# Antibody Fv variants against a Salinivibrio transcriptional regulator

Target, a transcriptional regulator from Salinivibrio (possibly a single domain): MNNSLNADEMRAELAADAFVAYVRLLSLHSSDKAQAIKEIAGCTGKSEVTVRGWQKRGVQGRDNAVVMCQFAQLRGFYFGIHMLMPTEKVVARYIDIERARLGYAA

Starting Fv, numbered sequentially along each chain: VH: EVQLVQSGAEVKKPGESLRISCKGSGYRFSMSETSWVRQMPGKGLEWMGRIFPGFSFINYSPSFQGHVTLSADKSISTAYLQWSSLKASDTAIYYCARTRFRGEYYIDSWGQGTLVTVSS VL: DIQMTQSPSSLSASVGDRVTITCRASQSIGNDLNWYQQKPGKAPKLLIYAASNLQSGVPSRFSGRLSGTDFTLTISSLQPEDFATYYCQQAKSKYWTFGQGTKVEIK

Predicted starting complex, target first:
Amino acid sequence: MNNSLNADEMRAELAADAFVAYVRLLSLHSSDKAQAIKEIAGCTGKSEVTVRGWQKRGVQGRDNAVVMCQFAQLRGFYFGIHMLMPTEKVVARYIDIERARLGYAA
Amino acid sequence: EVQLVQSGAEVKKPGESLRISCKGSGYRFSMSETSWVRQMPGKGLEWMGRIFPGFSFINYSPSFQGHVTLSADKSISTAYLQWSSLKASDTAIYYCARTRFRGEYYIDSWGQGTLVTVSS
Amino acid sequence: DIQMTQSPSSLSASVGDRVTITCRASQSIGNDLNWYQQKPGKAPKLLIYAASNLQSGVPSRFSGRLSGTDFTLTISSLQPEDFATYYCQQAKSKYWTFGQGTKVEIK
């Protein structure tokens, strides 16, 4: 049994999905994924290893998320802080969607 | 289940306009990337461009820039491919396709295709 | 632009044959190469992503390899359902390109 109804796990999954979308979109504004990772590392001051780890956990630290949103604007695309760091309301909505999909059968 | 369902076959004359559609389900459409691929009769696959609806981002293949328009309606999870003035050389099957980009980049799901026939 | 040159353009083979299809990139693309299968009248289907990773549900007789800018798709023992057209596609750049395709026909 997964515990997909757990708020902390849902939040982490949504944050990881958002970070992966950010990397994809930045890669389409740069030369490739490797360059996008370098740019994120540059703007946040984190290592590329740390940045690659966010693909599983989402961006860590609000300061990093704020810098990434500012960097996106400079590169010509929008990414809201609430996308990178899902709010309690967003998490609750996705838990409700998952509960409905499971139908209480699981 | 991820599904992309395209609008039905079209028979048109040169000079007419056309918009075909691709409705995505089973995933977050606005946070996903949709590509369009042309296949002319008896020919191979040609990537036409992509749209990333949640970010108002569109990217055309150099071969198709200025010849087609990509758009989307996030409220109904639908991507569009549009011509303002069709030519006989536009006769082809057109596929929409979703990009998987968690990790490696590839197309993981395809629409069923829309046959567009343009003849006098 | 990154050009993908696929060979052969067609081949004839018998059930049980080992089939190899080659795709060459015009410049380095790492492992950013995908393989798709298309049967007549059907949409393409992903077989292999990132040069060598088998998509879920794809039979183990399919495999992919790379050496430099040369990529191969191998079918170890051709089955009746494998008669189709195969396409490689590079995903390195923002401008995606397909090889011209290889039609595998029954001998």

All structures and binding outcomes here were computed predictions, and none was measured experimentally.

## Heavy Gly103Ser

Heavy Gly103Ser, in CDR-H3, left predicted binding about the same. Both residues hydrogen-bonded to target Lys33 through the backbone, an interaction that needs no side chain. Heavy Arg28 gained a salt bridge to target Glu13, but the starting design remained the incumbent.

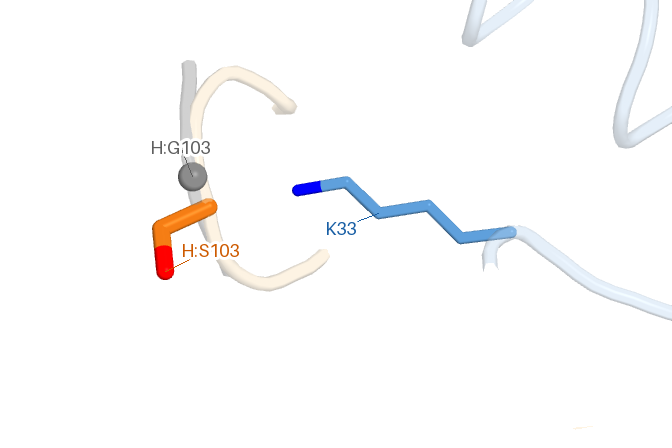
Heavy Gly103Ser beside target Lys33, with the old side chain in gray, the new in orange and target residues in blue. Only one of the repeated predictions is pictured each time, with dashes for its possible hydrogen bonds; only those that persist from model to model count as bonds in the text.

## Heavy Phe55Tyr and Phe101Ser

Heavy Phe55Tyr (CDR-H2) with Phe101Ser (CDR-H3) came out ahead in the prediction and became the incumbent. Tyr55 kept the phenylalanine's packing against target Leu25 and Phe79 and added Ala21 and Met83. Heavy Ser101 only grazed target Val20, where phenylalanine had covered Val20, Ala21 and Arg24.

In CDR-H1, heavy Arg28, Ser30 and Met31 gained contacts with target Glu13, Tyr94 and Leu14, respectively. These additions may have outweighed the lost packing, though neither mutation could be credited alone.

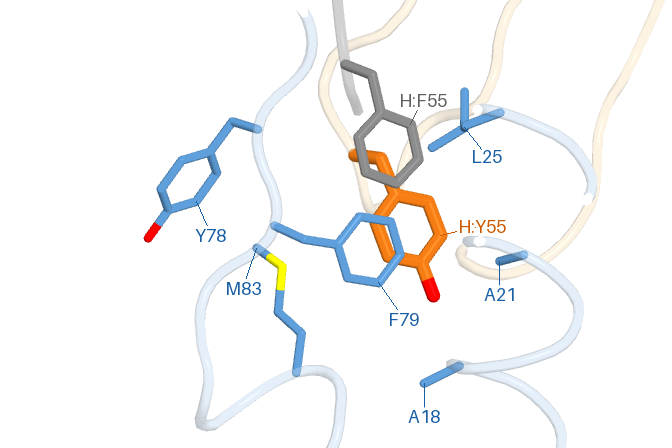
Heavy Phe55Tyr with target Ala21, Leu25, Phe79 and Met83.

## Heavy Phe52Leu and Phe57Tyr

Predicted binding was stronger with heavy Phe52Leu and Phe57Tyr, both in CDR-H2, and the pair was carried forward. Leu52 retained target Leu25 but gave up Ala21 and Arg24. Heavy Tyr57 preserved packing on target Leu25, Leu28 and His29, reached Phe77 and hydrogen-bonded to His29. A ring bearing a hydroxyl plausibly suited this partly polar patch, although the two mutations were not separated.

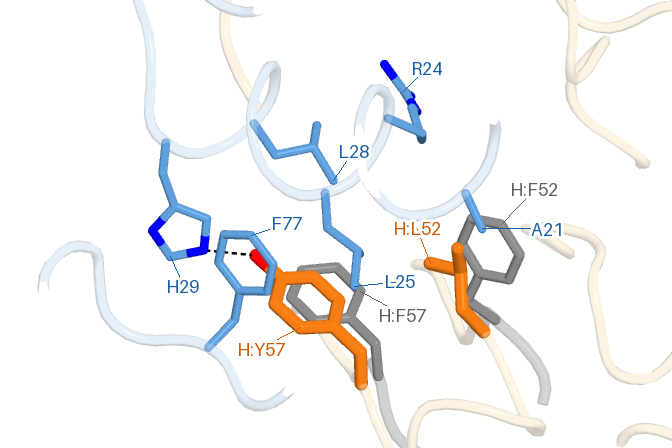
Heavy Phe57Tyr and Phe52Leu with target Ala21, Arg24, Leu25, Leu28, His29 and Phe77.

## Heavy Gly54Ala and Ser101Asn

Heavy Gly54Ala (CDR-H2) with Ser101Asn (CDR-H3) was computed to be neutral, and neither was retained. Alanine, like glycine, only brushed target Met83. Asparagine packed against target Val20 more fully than serine had, but a polar amide probably offered little to that nonpolar side chain.

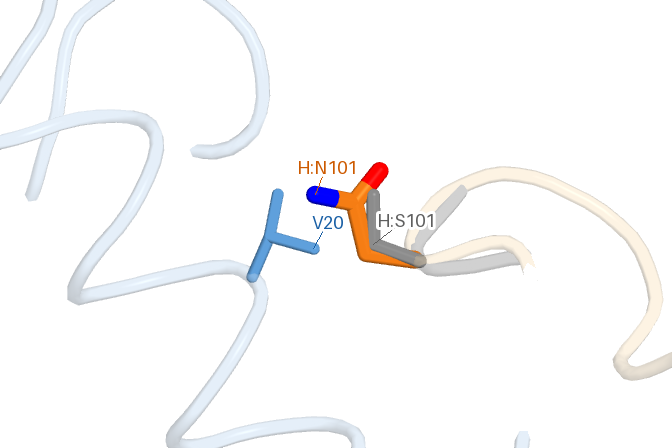
Heavy Ser101Asn beside target Val20.

## Light Gly30Lys

Light Gly30Lys, in CDR-L1, came out level with the incumbent and was not kept. Glycine had made no consistent contact, whereas lysine formed a salt bridge with target Asp32. Light Lys92 already paired with that loop residue, so another positive charge may have had little to add.

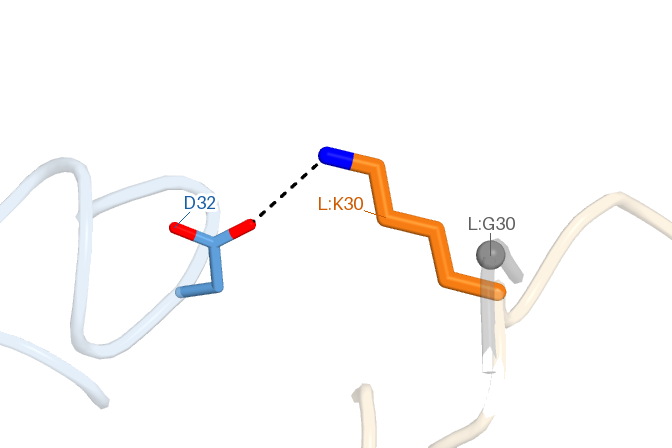
Light Gly30Lys beside target Asp32.

## Heavy Ser101Met

Heavy Ser101Met, in CDR-H3, was predicted to improve binding and gave the new incumbent. Where serine had skimmed target Val20, methionine packed on Ala21 and Arg24, recovering part of the original phenylalanine's footprint. Its flexible, nonpolar side chain probably fitted along this helix better than the shorter, polar serine or asparagine.

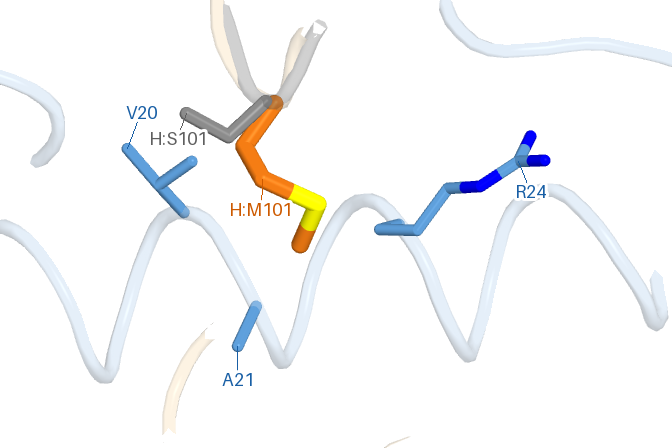
Heavy Ser101Met with target Val20, Ala21 and Arg24.

## Heavy Tyr105Gly

Heavy Tyr105Gly, in CDR-H3, fell far behind in the prediction and was discarded. Tyrosine had lain against target Arg24 and Lys33, long cationic side chains well suited to an aromatic face. Glycine scarcely reached Arg24. The backbone hydrogen bond to Lys33 passed from heavy Gly103 to Arg102, and heavy Tyr55 lost target Leu25. The ring may therefore have positioned the loop as well as supplying contact.

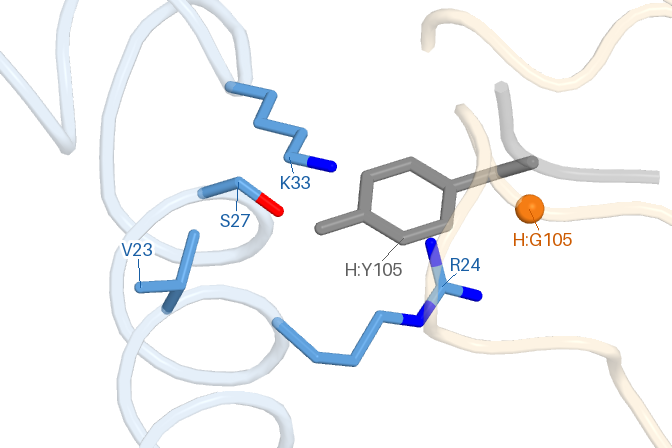
Heavy Tyr105Gly with target Val23, Arg24, Ser27 and Lys33.

## Heavy Leu52Ala and light Lys94Val

Heavy Leu52Ala (CDR-H2) with light Lys94Val (CDR-L3) was computed to be strongly unfavorable, so the incumbent stood. Alanine lost the leucine's packing on target Leu25. Valine packed on target Leu28, which lysine had only grazed along with His29. Heavy Ser30 and Met31 also lost contacts. Thinner coverage of Leu25 was a plausible cost, but the valine's share was unknown.

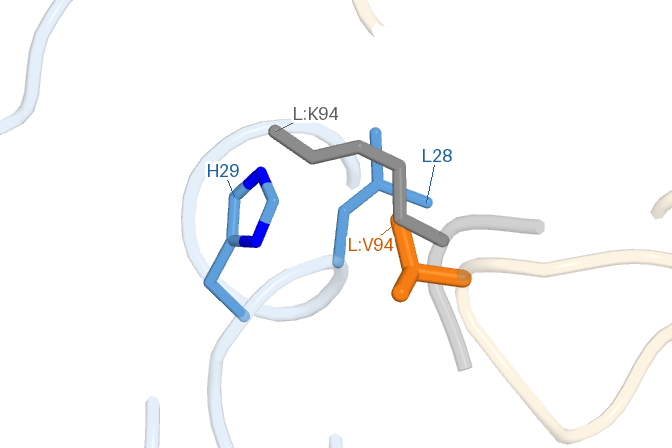
Light Lys94Val with target Leu28 and His29.

## Heavy Arg102Trp and Tyr105Glu

Predicted binding was much weaker with heavy Arg102Trp and Tyr105Glu, both in CDR-H3, and the variant was dropped. Arginine had formed a salt bridge with target Asp17, packed on Val20 and hydrogen-bonded to the Gln55 backbone. Tryptophan traded the polar bonds for packing across target Phe19, Val20, Val23, Ile37 and Gln55. Glutamate replaced the tyrosine ring with salt bridges to target Arg24 and Lys33.

These seemingly complementary contacts did not explain the outcome. The accompanying losses may have mattered more, including the hydrogen bonds from heavy Tyr57 to target His29 and from heavy Gly103 to target Lys33.

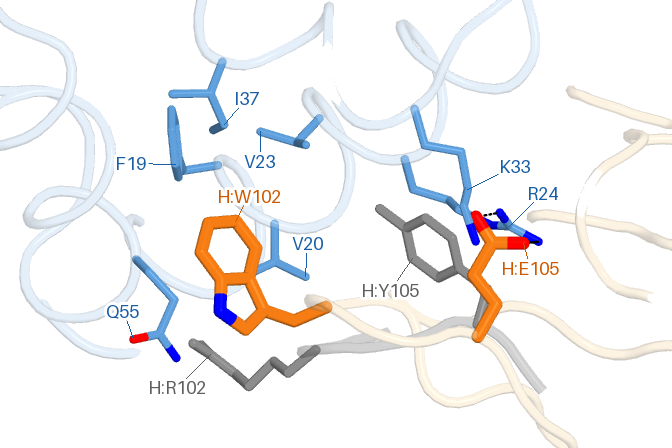
Heavy Arg102Trp and Tyr105Glu with target Phe19, Val20, Val23, Arg24, Lys33, Ile37 and Gln55.

## Heavy Arg50Trp and Tyr55Leu

Heavy Arg50Trp and Tyr55Leu, both in CDR-H2, were together predicted to impair binding severely and were not adopted. Tryptophan removed a positive charge near target Arg24 and packed on it while keeping Leu28. Leucine held target Leu25, Phe79 and Met83 but lost Ala21. Heavy Leu52 also lost target Leu25, and CDR-H1 shed contacts. Any relief of charge repulsion was apparently outweighed by disturbed packing.

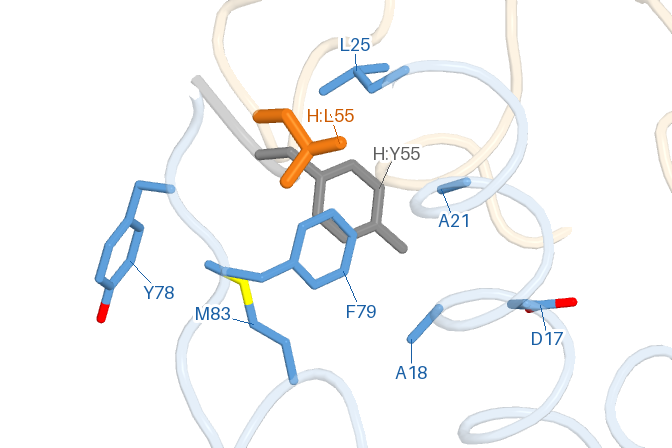
Heavy Tyr55Leu with target Ala21, Leu25, Phe79 and Met83.

## Heavy Glu33Asp and Tyr57Val

Heavy Glu33Asp (CDR-H1) with Tyr57Val (CDR-H2) came out far behind the incumbent in the prediction and was rejected. Aspartate kept the salt bridge to target Arg24, while valine retained Leu25 and Leu28 but lost His29 and Phe77. The binder shifted, and heavy Arg28 and Ser30 lost their contacts with target Tyr94. The shorter side chains may have required a different seating on the target.

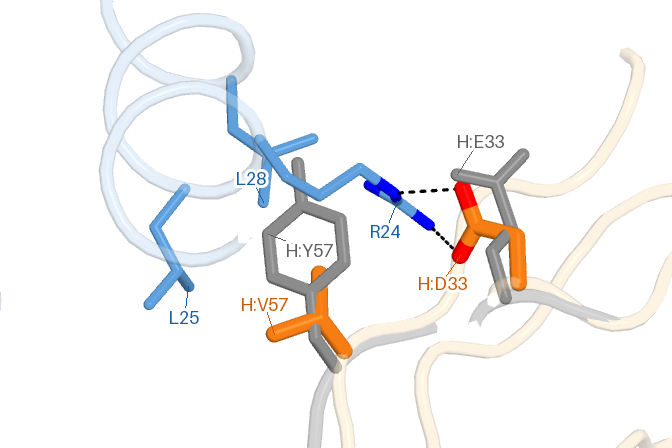
Heavy Tyr57Val and Glu33Asp with target Arg24, Leu25 and Leu28, the old binder superimposed on the new pose.

## Heavy Tyr105Arg and light Lys94Arg

The combination of heavy Tyr105Arg (CDR-H3) and light Lys94Arg (CDR-L3) was computed to be unfavorable and was set aside. Heavy Arg105 still packed on target Arg24, but brought a like charge close to it and lost Lys33. Light Arg94 turned glancing contacts into packing on target Leu28 and His29, with a hydrogen bond to the latter. This apparently did not offset the missing ring and lost CDR-H1 contacts.

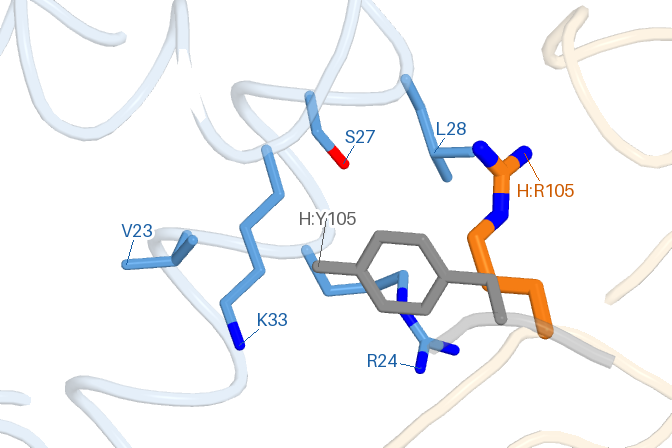
Heavy Tyr105Arg with target Arg24, Leu28 and Lys33.

## Heavy Glu33Gly and Arg102Lys

With heavy Glu33Gly (CDR-H1) and Arg102Lys (CDR-H3), predicted binding was far weaker, leaving the incumbent in place. Glycine abolished the salt bridge to target Arg24. Lysine paired with target Glu13 and Asp17 but gave up Val20 and the Gln55 backbone. The pose moved, and heavy Arg28 lost its own bridge to target Glu13. Losing the acidic partner of Arg24 may have unseated the binder, though that change was not isolated.

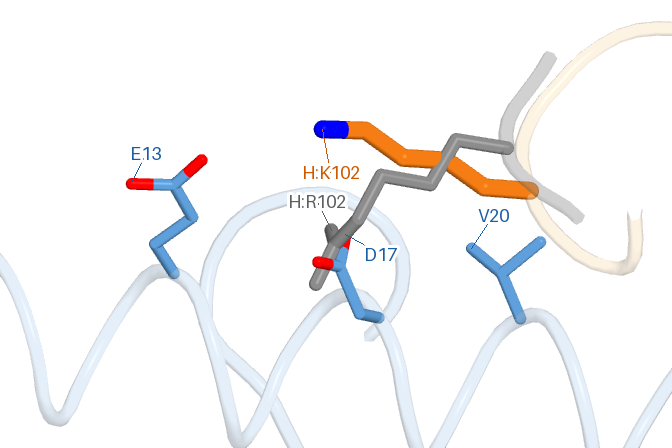
Heavy Arg102Lys with target Glu13, Asp17 and Val20, the old binder superimposed on the new pose.

## Heavy Arg28Gly and Tyr57Arg

Heavy Arg28Gly (CDR-H1) with Tyr57Arg (CDR-H2) was predicted to impair binding greatly and was not kept. Glycine forfeited salt bridges to target Glu13 and Asp17 and packing on Leu14 and Tyr94. Heavy Arg57 held only target Leu25, losing Leu28, His29 and Phe77. Both acidic and hydrophobic surfaces were thus left without partners, and either could have contributed.

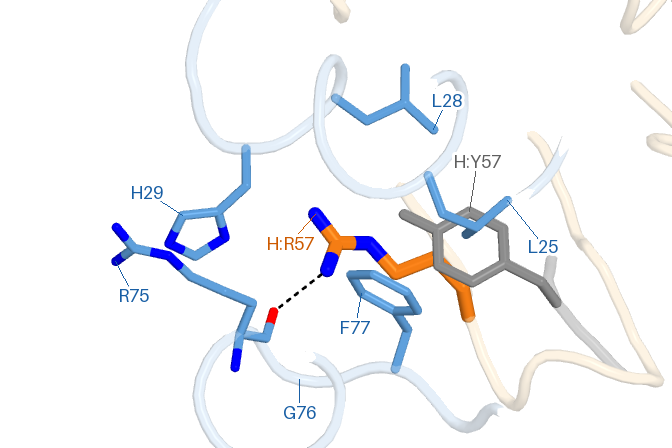
Heavy Tyr57Arg with target Leu25, Leu28, His29 and Phe77.

## Heavy Met31Val and Tyr105Lys

The prediction placed heavy Met31Val (CDR-H1) with Tyr105Lys (CDR-H3) far behind, and the incumbent remained. Methionine had rested on target Leu14, Asp17 and Ala18, whereas the shorter, branched valine met Tyr94, which heavy Arg28 and Ser30 lost. Lysine made only marginal contact with target Arg24 and no longer packed on Lys33. The result again fitted a preference for tyrosine at heavy 105, without excluding a cost from valine.

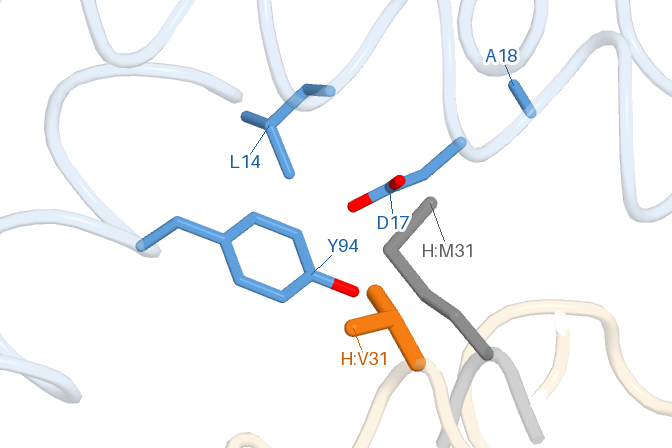
Heavy Met31Val with target Leu14, Asp17, Ala18 and Tyr94.

## Heavy Arg102Tyr and light Lys94Ile

Heavy Arg102Tyr (CDR-H3) with light Lys94Ile (CDR-L3) was computed to be highly unfavorable and was discarded. Tyrosine kept target Val20 but lost the Asp17 salt bridge and the Gln55 backbone bond. Isoleucine packed on target Leu28, as valine had. That added hydrophobic contact seemingly could not replace the arginine's polar interactions.

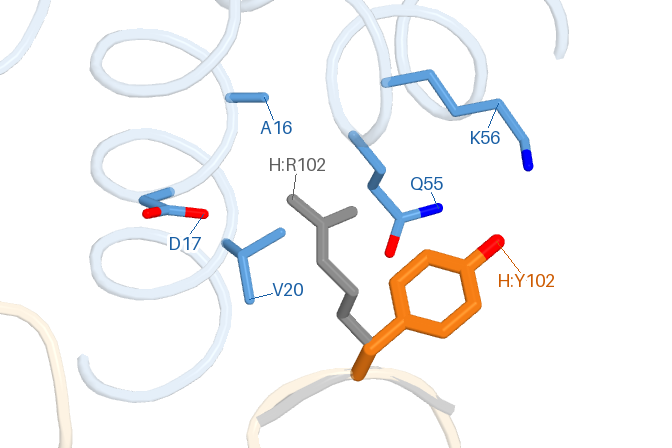
Heavy Arg102Tyr with target Asp17, Val20 and Gln55.

## Heavy Tyr55Arg and Arg102Tyr

Predicted binding also weakened sharply with heavy Tyr55Arg (CDR-H2) and Arg102Tyr (CDR-H3), which were not carried forward. Arg55 retained target Leu25, Phe79 and Met83 and hydrogen-bonded to the Tyr78 backbone, but lost Ala21 and placed a charge on a hydrophobic patch. Heavy Tyr102 kept target Val20 and this time hydrogen-bonded to Asp17, probably a poor substitute for the salt bridge and Gln55 bond.

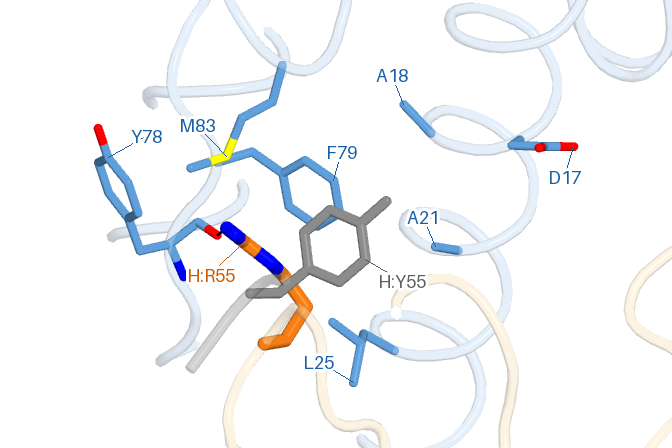
Heavy Tyr55Arg with target Ala21, Leu25, Tyr78, Phe79 and Met83.

## Heavy Tyr57Val

On its own, heavy Tyr57Val in CDR-H2 came out behind in the prediction and was not retained. Valine reached only target Leu25, losing Leu28, Phe77 and both packing and hydrogen bonding with His29. Light Lys92 also lost its bond to the target Ser31 backbone. The tyrosine's reach therefore appeared to matter. The setback was smaller than with heavy Glu33Asp included, suggesting that shortening the glutamate had carried a further cost.

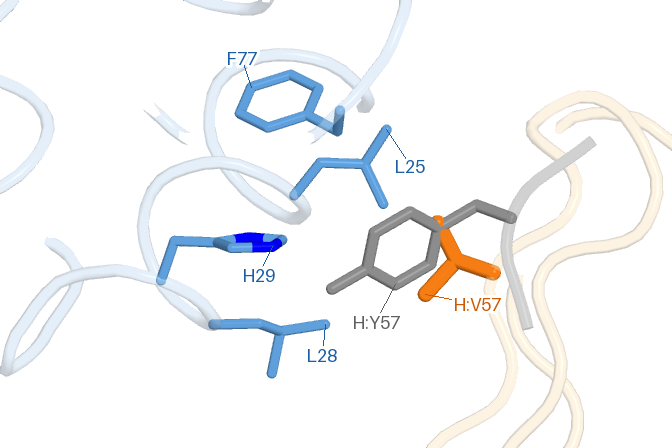
Heavy Tyr57Val with target Leu25, Leu28, His29 and Phe77.

## Final design and target preferences

The best design was the incumbent established by heavy Ser101Met. It differed from the start by heavy Phe52Leu, Phe55Tyr, Phe57Tyr and Phe101Met, and came out far ahead of it in the prediction, with a confidently modelled interface.

Final sequence: VH: EVQLVQSGAEVKKPGESLRISCKGSGYRFSMSETSWVRQMPGKGLEWMGRILPGYSYINYSPSFQGHVTLSADKSISTAYLQWSSLKASDTAIYYCARTRMRGEYYIDSWGQGTLVTVSS VL: DIQMTQSPSSLSASVGDRVTITCRASQSIGNDLNWYQQKPGKAPKLLIYAASNLQSGVPSRFSGRLSGTDFTLTISSLQPEDFATYYCQQAKSKYWTFGQGTKVEIK

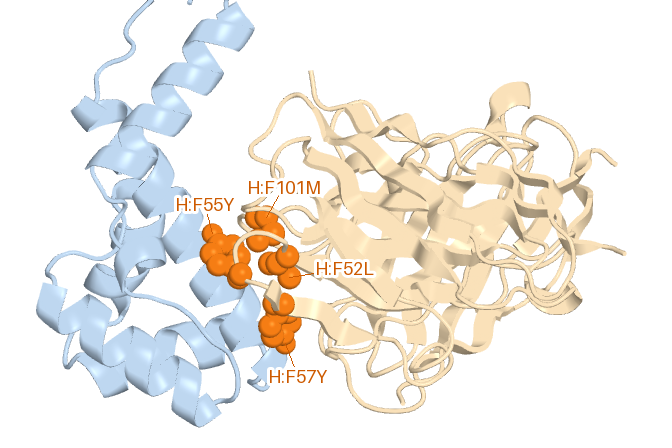
The final complex, with the target in pale blue, the binder in pale orange and side chains differing from the start as orange spheres.

The predictions favored broad coverage of the hydrophobic surface around target Leu25, with leucine at heavy 52, tyrosine at heavy 55 toward target Phe79 and Met83, and tyrosine at heavy 57 toward target His29 and Phe77. Around target Arg24, they favored heavy Met101 for nonpolar packing, Glu33 for a salt bridge and Tyr105 for an aromatic face shared with target Lys33. Heavy Arg28 and Arg102 supplied positive charge to the acidic patch of target Glu13 and Asp17, while heavy Ser30 and Met31 held target Tyr94 and Leu14. Light Lys92 paired with target Asp32.

The evidence from single mutations was clearest at heavy 57, 101 and 105, and the other preferences rested on combined mutations or modelled contacts. The predictions disfavored variants that shrank the tyrosines or replaced them with charged residues, shortened heavy Glu33, or replaced heavy Arg102, even when new contacts appeared. Extra light-chain contacts with target Leu28 or Asp32 brought no computed advantage in the variants tried.